# A nanobody against the PUA domain of methyltransferase I

A surface that mixes aromatic rings with charged side chains and exposed backbone poses an awkward problem: a binder has to cover the greasy parts without stranding polar groups away from water. The site here is such a surface, on the PUA domain of ribosomal RNA large subunit methyltransferase I from Vibrio cholerae serotype O1.

Target sequence: TPAIYLVKGRDKSLRRKHPWVFSRGISKVEGTPKLGETVDVYSFEGKWLAKAAYSPHSQITARVWSFEQEPIDRDFF

Starting nanobody: QLQLVESGGGLVQAGGSMRLSCAASRNIANYLVGWHRQAPGKQRELVAKILDANTLYADSVKGRFTISRDNTKNTVYLQMNSLKVEDTAVYYCAAFDFTTTRIYWGQGTQVTVSS

The two are predicted to dock like this:
Amino acid sequence: TPAIYLVKGRDKSLRRKHPWVFSRGISKVEGTPKLGETVDVYSFEGKWLAKAAYSPHSQITARVWSFEQEPIDRDFF
Amino acid sequence: QLQLVESGGGLVQAGGSMRLSCAASRNIANYLVGWHRQAPGKQRELVAKILDANTLYADSVKGRFTISRDNTKNTVYLQMNSLKVEDTAVYYCAAFDFTTTRIYWGQGTQVTVSS
């Protein structure tokens, strides 16, 4: 599964109320994710954080659709 | 302002099938869209969600329900197969807008599964 790594400190602001990552918040991309493909999102330090839909040509480069690997979630996230 | 209208609910016998539709008043291709349901006396729960080609289902419906969408019609569907009495609920369509962080809800459609 392709992955993105956030710039240092950005993991503290990634949450259900702000479930997206701008291109400037990404320090590294692993693999060659295509438009709409799910990526794993990791902190700078390598901690898994979320699954997101990847959009390589958008300012909002990753839109989080799950903060859990197998969530049971009464809302969306 | 986005409007969502659910349709397709009704009465169905256990083991039967039903397809729900959620029609949006404008393009929702970039929205996180989900079906939620609320049975009498219970809290509303997520049934399925879709973002781009990515889907996720509640454990209770995996293998029986399929969420899909038709972007040319601004419509999201929930195909429900092998229905059980426990699936009886009001089903709501919801859409999350990543640019405004607003969640829009439909008014719901009743699904009743009789044994």

All structures and changes in binding are computed predictions, with nothing measured at the bench. Numbering runs sequentially along each chain and follows no antibody scheme. Each design makes one replacement in the reference, meaning the best design so far.

## CDR3 and the loop around target Pro19

As far as predicted binding goes, F98M is beneficial. Binder Phe98 rests against target Pro19, Arg63 and Val64. Methionine gives up Val64, but its backbone now hydrogen-bonds to target His18 and Trp20. Binder Thr99 engages those same two residues and Thr101 reaches His18, while binder Asn30 and Gln43 let go of target Arg63 and Arg74, respectively. A flexible side chain probably lets CDR3 settle in a way the rigid ring does not. This design becomes the reference.

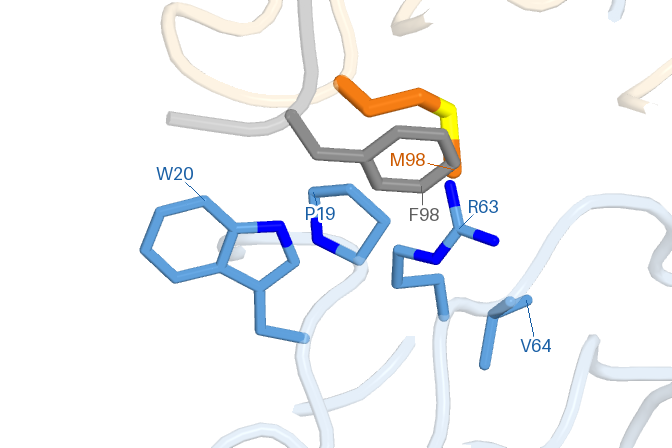
F98M, with the old side chain in gray, the new one in orange, and target Pro19, Trp20, Arg63 and Val64 in blue. Here and below, any dashes link polar atoms that lie close in one sampled model; the discussion ignores those that don't recur across predictions.

## CDR2 and CDR1 around target Trp65

N54D is expected to make the binder inferior to the reference. Asn54, in CDR2, hydrogen-bonds to target Thr38 and the backbone of Gly36, and leans on Trp65. With aspartate, no reliable complex emerges. A carboxylate cannot donate a hydrogen bond as the amide can, and its charge may be unwelcome near target Glu37.

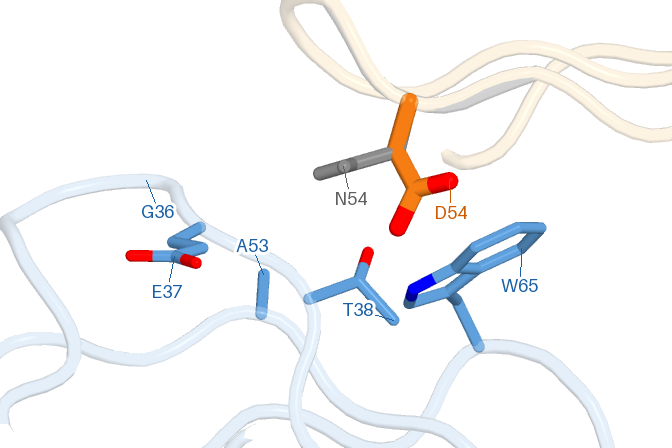
N54D laid onto the reference pose, near target Gly36, Glu37, Thr38 and Trp65.

L51I greatly weakens predicted affinity. Leu51, also in CDR2, lies against target Trp65, and the isoleucine design cannot be placed with confidence. The two side chains are equal in size, so the likely trouble is shape: isoleucine branches right next to the backbone.

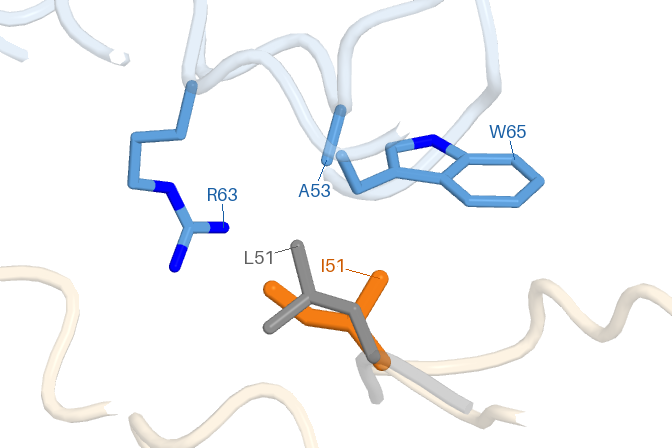
L51I beside target Ala53, Arg63 and Trp65.

With N54G, the nanobody is predicted to bind more readily. Glycine gives up the asparagine's hydrogen bonds and only grazes target Gly36, Thr38 and Trp65. In exchange, binder Leu51 reaches target Ala53, Asp52 meets target Gly36, and Asn30 hydrogen-bonds to target Arg63, although Thr99 and Thr101 lose contacts with target His18. Removing the side chain may let CDR2 bend or approach more closely. Gly54 is carried forward.

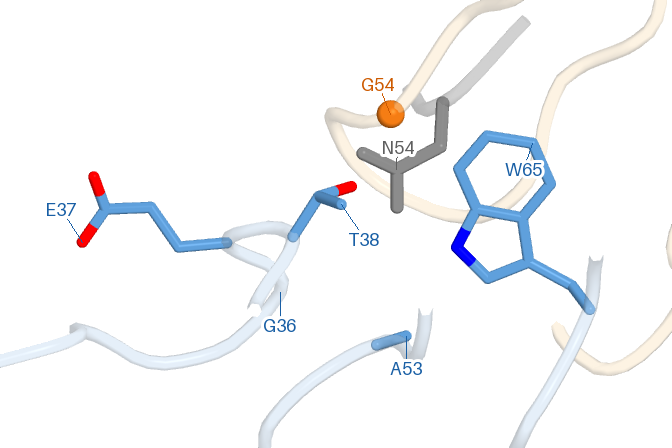
N54G beside target Gly36, Thr38, Ala53 and Trp65.

Introduced into this reference, L32S produces a large loss in modelled binding. Leu32, in CDR1, touches the target's aromatic cluster of Trp65, Phe76 and Phe77. The serine design has no dependable pose, plausibly because a short polar side chain leaves those rings poorly covered.

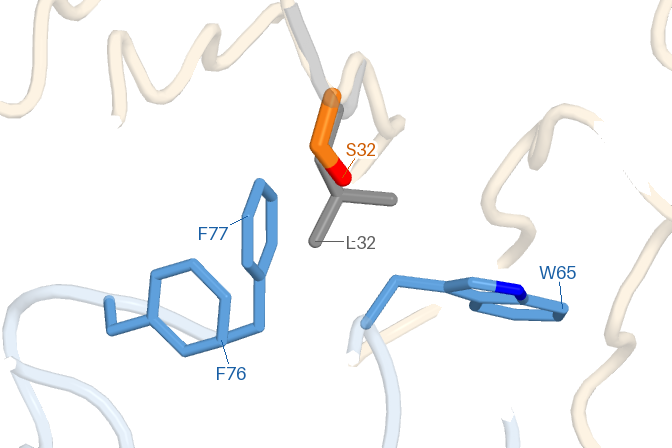
L32S laid onto the reference pose, with target Trp65, Phe76 and Phe77.

For predicted binding, G54W is strongly detrimental. Where glycine just brushes target Gly36, Thr38 and Trp65, the indole yields no convincing arrangement. This fits the idea that position 54 needs either very little bulk or glycine's backbone freedom.

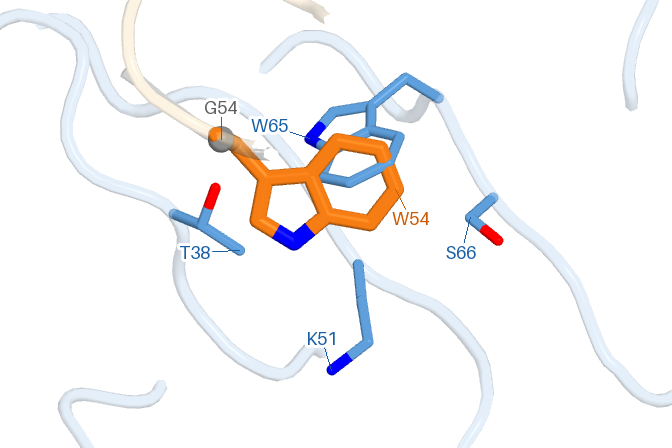
G54W laid onto the reference pose, with target Thr38, Lys51, Trp65 and Ser66.

L51V makes the binder far inferior to the reference in the prediction. Leucine now spans target Ala53 and Trp65, and with valine the docking becomes uncertain. Valine branches early like isoleucine and is shorter, so it probably cannot make the same bridge.

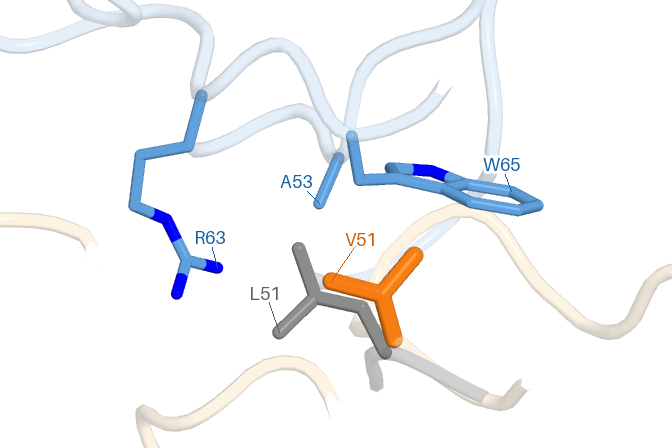
L51V laid onto the reference pose, with target Ala53, Arg63 and Trp65.

## CDR2 and the rim of the site

A53M improves computed affinity. The binder's own Ala53 shares a main-chain hydrogen bond with target Gly36. Methionine preserves it and adds packing against that glycine, while binder Thr101 loses a contact with target Lys17. Glycine leaves its backbone exposed, and covering it with a pliable side chain may account for the gain. Met53 joins the reference.

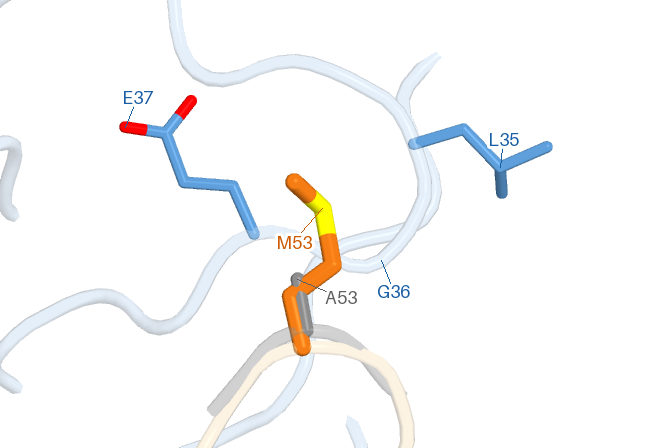
A53M beside target Leu35, Gly36 and Glu37.

Carrying G54D, the nanobody is expected to bind far less readily. It adopts a different pose, in which position 54 leaves target Gly36, Thr38 and Trp65. The aspartate instead touches target Leu35, Pro56 and His57 and hydrogen-bonds to Ser55 and His57. These new contacts belong to a poorer arrangement overall, suggesting again that the original site accommodates aspartate badly.

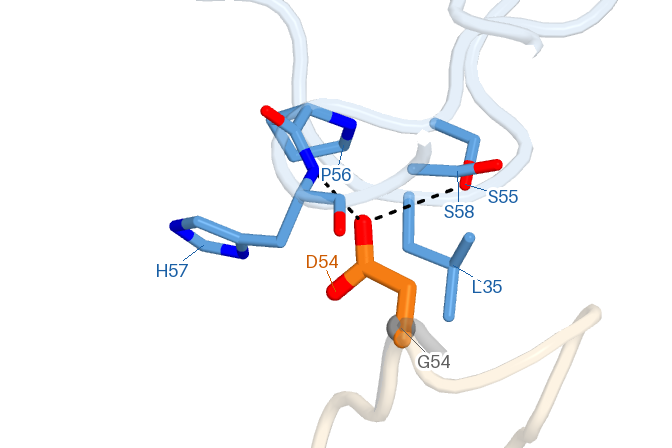
G54D with the reference laid onto the new pose, near target Leu35, Ser55, Pro56 and His57.

K49W produces a large loss in predicted binding. Lys49, in CDR2, lies along target Trp65, hydrogen-bonds to its backbone and to Ser66, and forms a salt bridge with target Asp73. The tryptophan design finds no trustworthy placement. An indole offers nonpolar surface, but has no charge and is unlikely to reproduce that polar network.

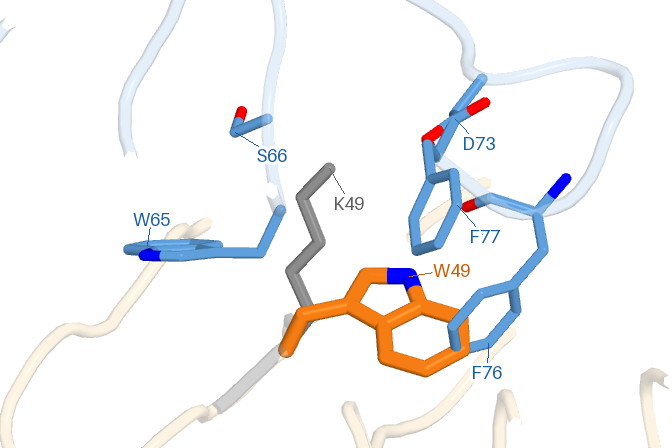
K49W laid onto the reference pose, with target Trp65, Ser66 and Asp73.

L56I is predicted to leave the binder inferior to the reference. Binder Leu56 sits against target Lys51 and Trp65, whereas isoleucine meets Glu37 in a shifted pose. Binder Lys49 picks up target Phe77, but Leu32 loses target Phe76. A change of branching at the edge apparently carries through to the aromatic cluster.

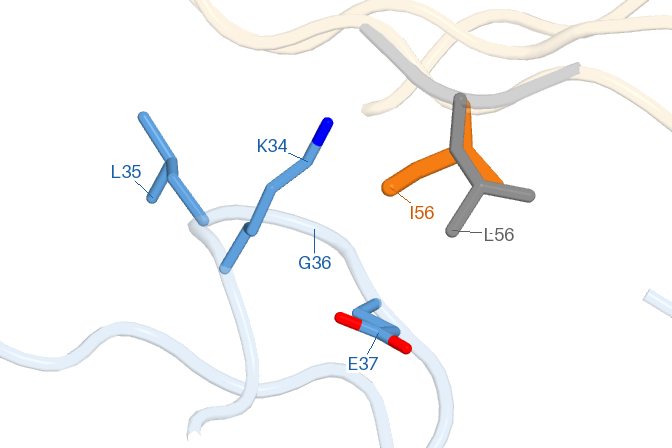
L56I with the reference laid onto the new pose, near target Lys34, Leu35, Gly36 and Glu37.

L51I, now tried alongside Met53 and Gly54, sharply weakens modelled affinity. Leucine's contacts with target Ala53 and Trp65 give way to an unresolved complex, so the changes nearby have evidently not made isoleucine acceptable.

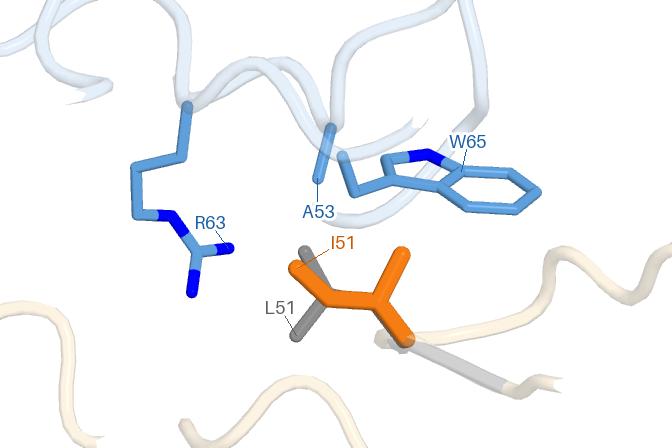
L51I laid onto the reference pose, with target Ala53, Arg63 and Trp65.

## Target His18 and the aromatic cluster

With T101S, the nanobody is predicted to bind much less readily. Thr101, in CDR3, rests on target His18 in the current reference, and serine scarcely reaches it. Binder Met98 also loses target Pro19, and Thr99 loses target Trp20. Only a methyl group is gone, but it seems to help position this whole stretch of the loop.

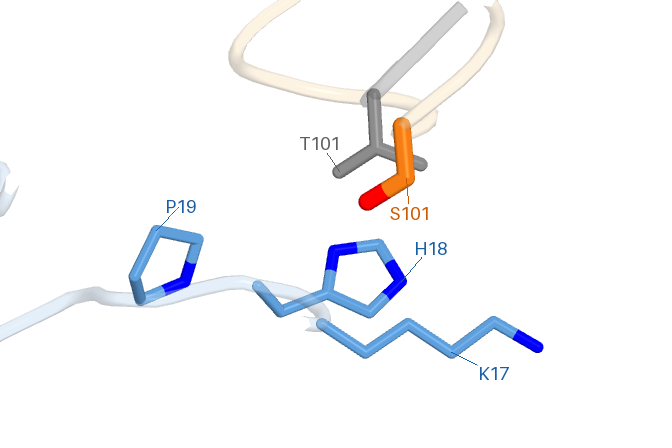
T101S beside target Lys17, His18 and Pro19.

As far as computed binding goes, L32F is highly detrimental. Leucine fits against target Trp65, Phe76 and Phe77, but phenylalanine gives no credible pose. Taken with serine, this suggests that the cluster needs a nonpolar partner of a particular size, and that another ring is too much.

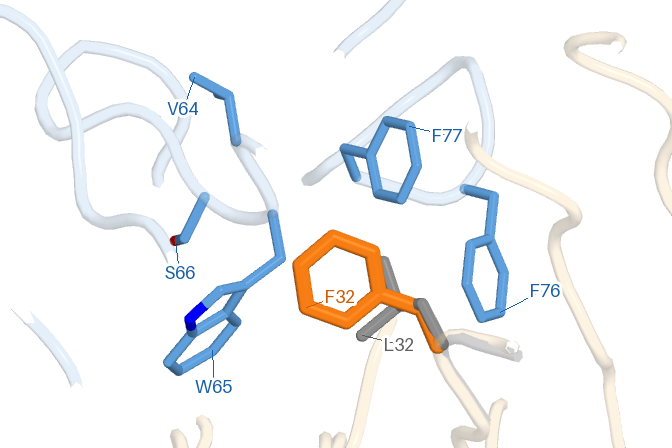
L32F laid onto the reference pose, with target Trp65, Phe76 and Phe77.

L51W is expected to make the binder far inferior to the reference. No well-defined complex is found, and the space leucine occupies by target Ala53 and Trp65 is probably too small for an indole.

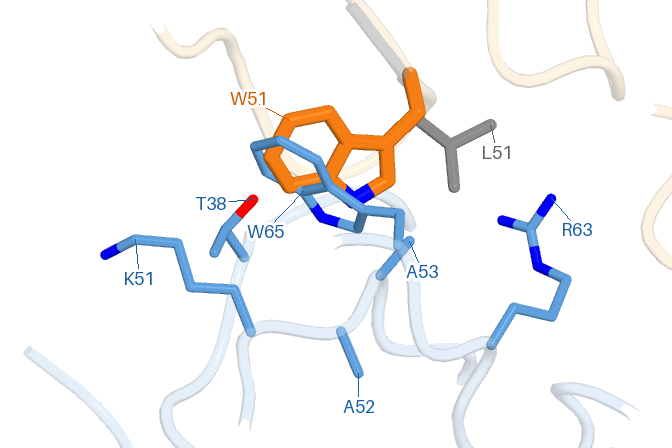
L51W laid onto the reference pose, with target Thr38, Ala53, Arg63 and Trp65.

F96Y severely weakens predicted affinity. Phe96, in CDR3, links target Pro19 with Phe76 and Phe77, and tyrosine keeps only the two phenylalanines. Binder Asn30 loses its hydrogen bond to target Arg63, and both Met98 and Thr99 lose contacts with target Trp20. The added hydroxyl needs room and a polar partner, and may push the loop out of place.

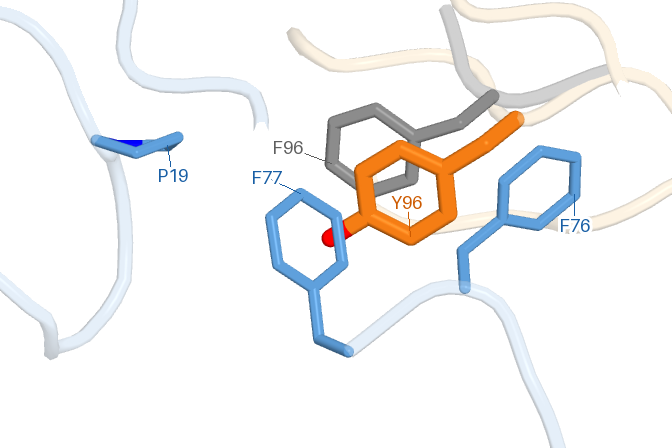
F96Y beside target Pro19, Phe76 and Phe77.

## The patch at target Ala53 and Arg63

Given L51F, the nanobody is modelled as binding far less readily. Leucine's fit against target Ala53 and Trp65 is replaced by an uncertain pose. Every residue tried here is hydrophobic, which implies that greasiness is not enough without leucine's shape.

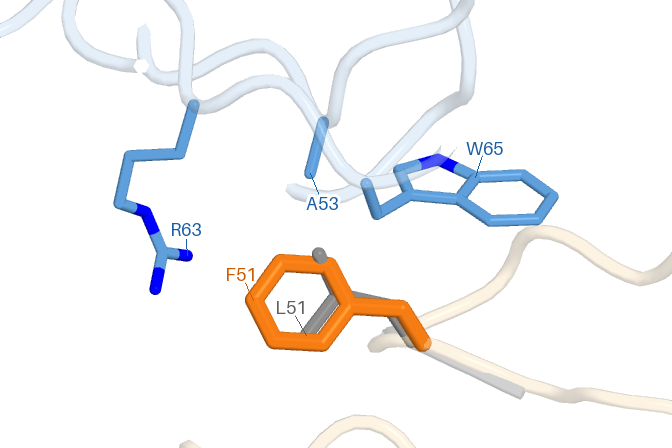
L51F beside target Ala53, Arg63 and Trp65.

Introduced into the reference, D52Y produces a large loss in computed binding. Asp52, in CDR2, nestles against target Gly36 and Ala53 and forms a salt bridge with Arg63. Tyrosine leaves no reliable complex to inspect. It removes the charge and adds bulk, and either could be responsible.

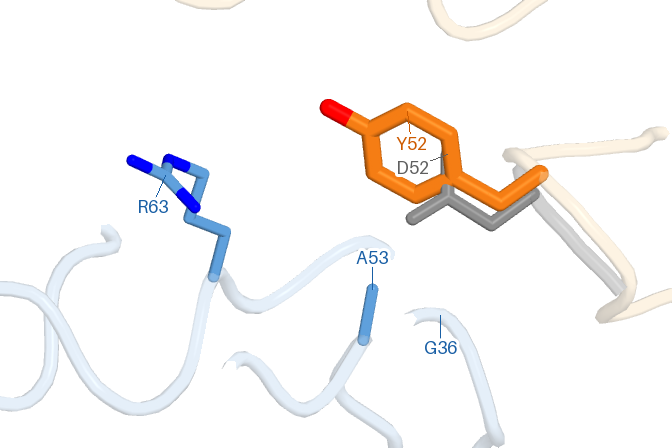
D52Y beside target Gly36, Ala53 and Arg63.

For predicted binding, D52V is strongly detrimental, and the binder again cannot be placed with assurance. Valine is much nearer aspartate in size but cannot pair with target Arg63. That points to the lost charge as the common cause, although valine's branching may contribute.

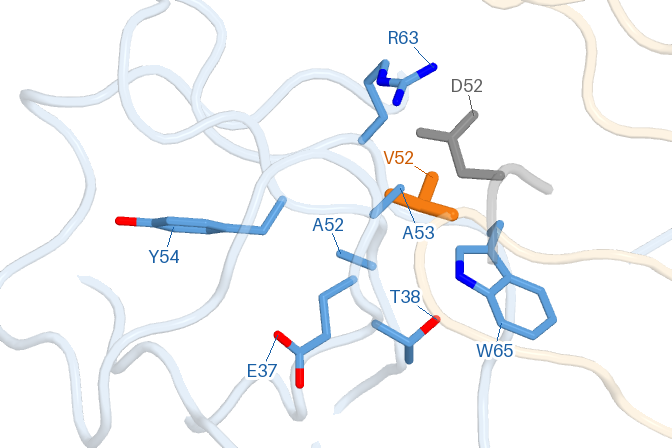
D52V laid onto the reference pose, with target Ala53, Arg63 and Trp65.

## The interface as a whole

The best design combines F98M, N54G and A53M. Its predicted binding is far better than that of the starting nanobody, though confidence in the modelled interface is only moderate.

Final sequence: QLQLVESGGGLVQAGGSMRLSCAASRNIANYLVGWHRQAPGKQRELVAKILDMGTLYADSVKGRFTISRDNTKNTVYLQMNSLKVEDTAVYYCAAFDMTTTRIYWGQGTQVTVSS

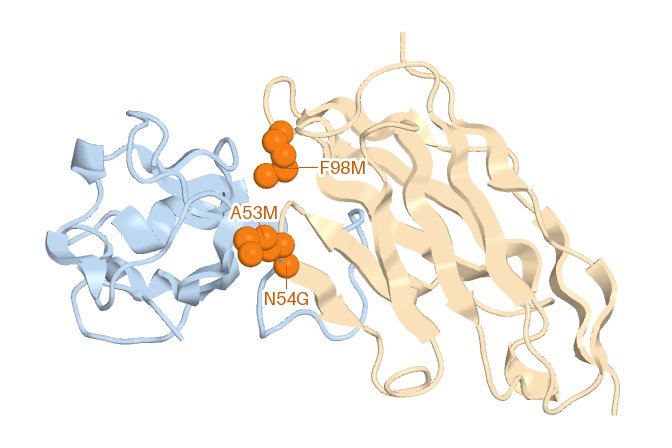
The final complex, with the target in pale blue, the binder in pale orange, and side chains that differ from the start as orange spheres.

The predictions favor a closely fitted nonpolar core. Binder Leu32 and Phe96 cover target Phe76 and Phe77, while Leu32, Leu51 and Leu56 surround target Trp65. Matched charges flank this core, with binder Lys49 facing target Asp73 and binder Asp52 facing target Arg63. Near target Gly36, the preference is for methionine at binder position 53 and glycine at 54. Along target His18 to Trp20, it is for a flexible Met98 and the methyl-bearing Thr101, with the CDR3 backbone supplying hydrogen bonds.

The predictions disfavor early branching at binder positions 51 and 56, aromatic rings at 32, 49, 51, 52 and 54, aspartate at 54, and loss of the charge at 52. Small changes deserve equal caution, since serine at 32 or 101 and a single hydroxyl added to Phe96 each carry a large predicted cost.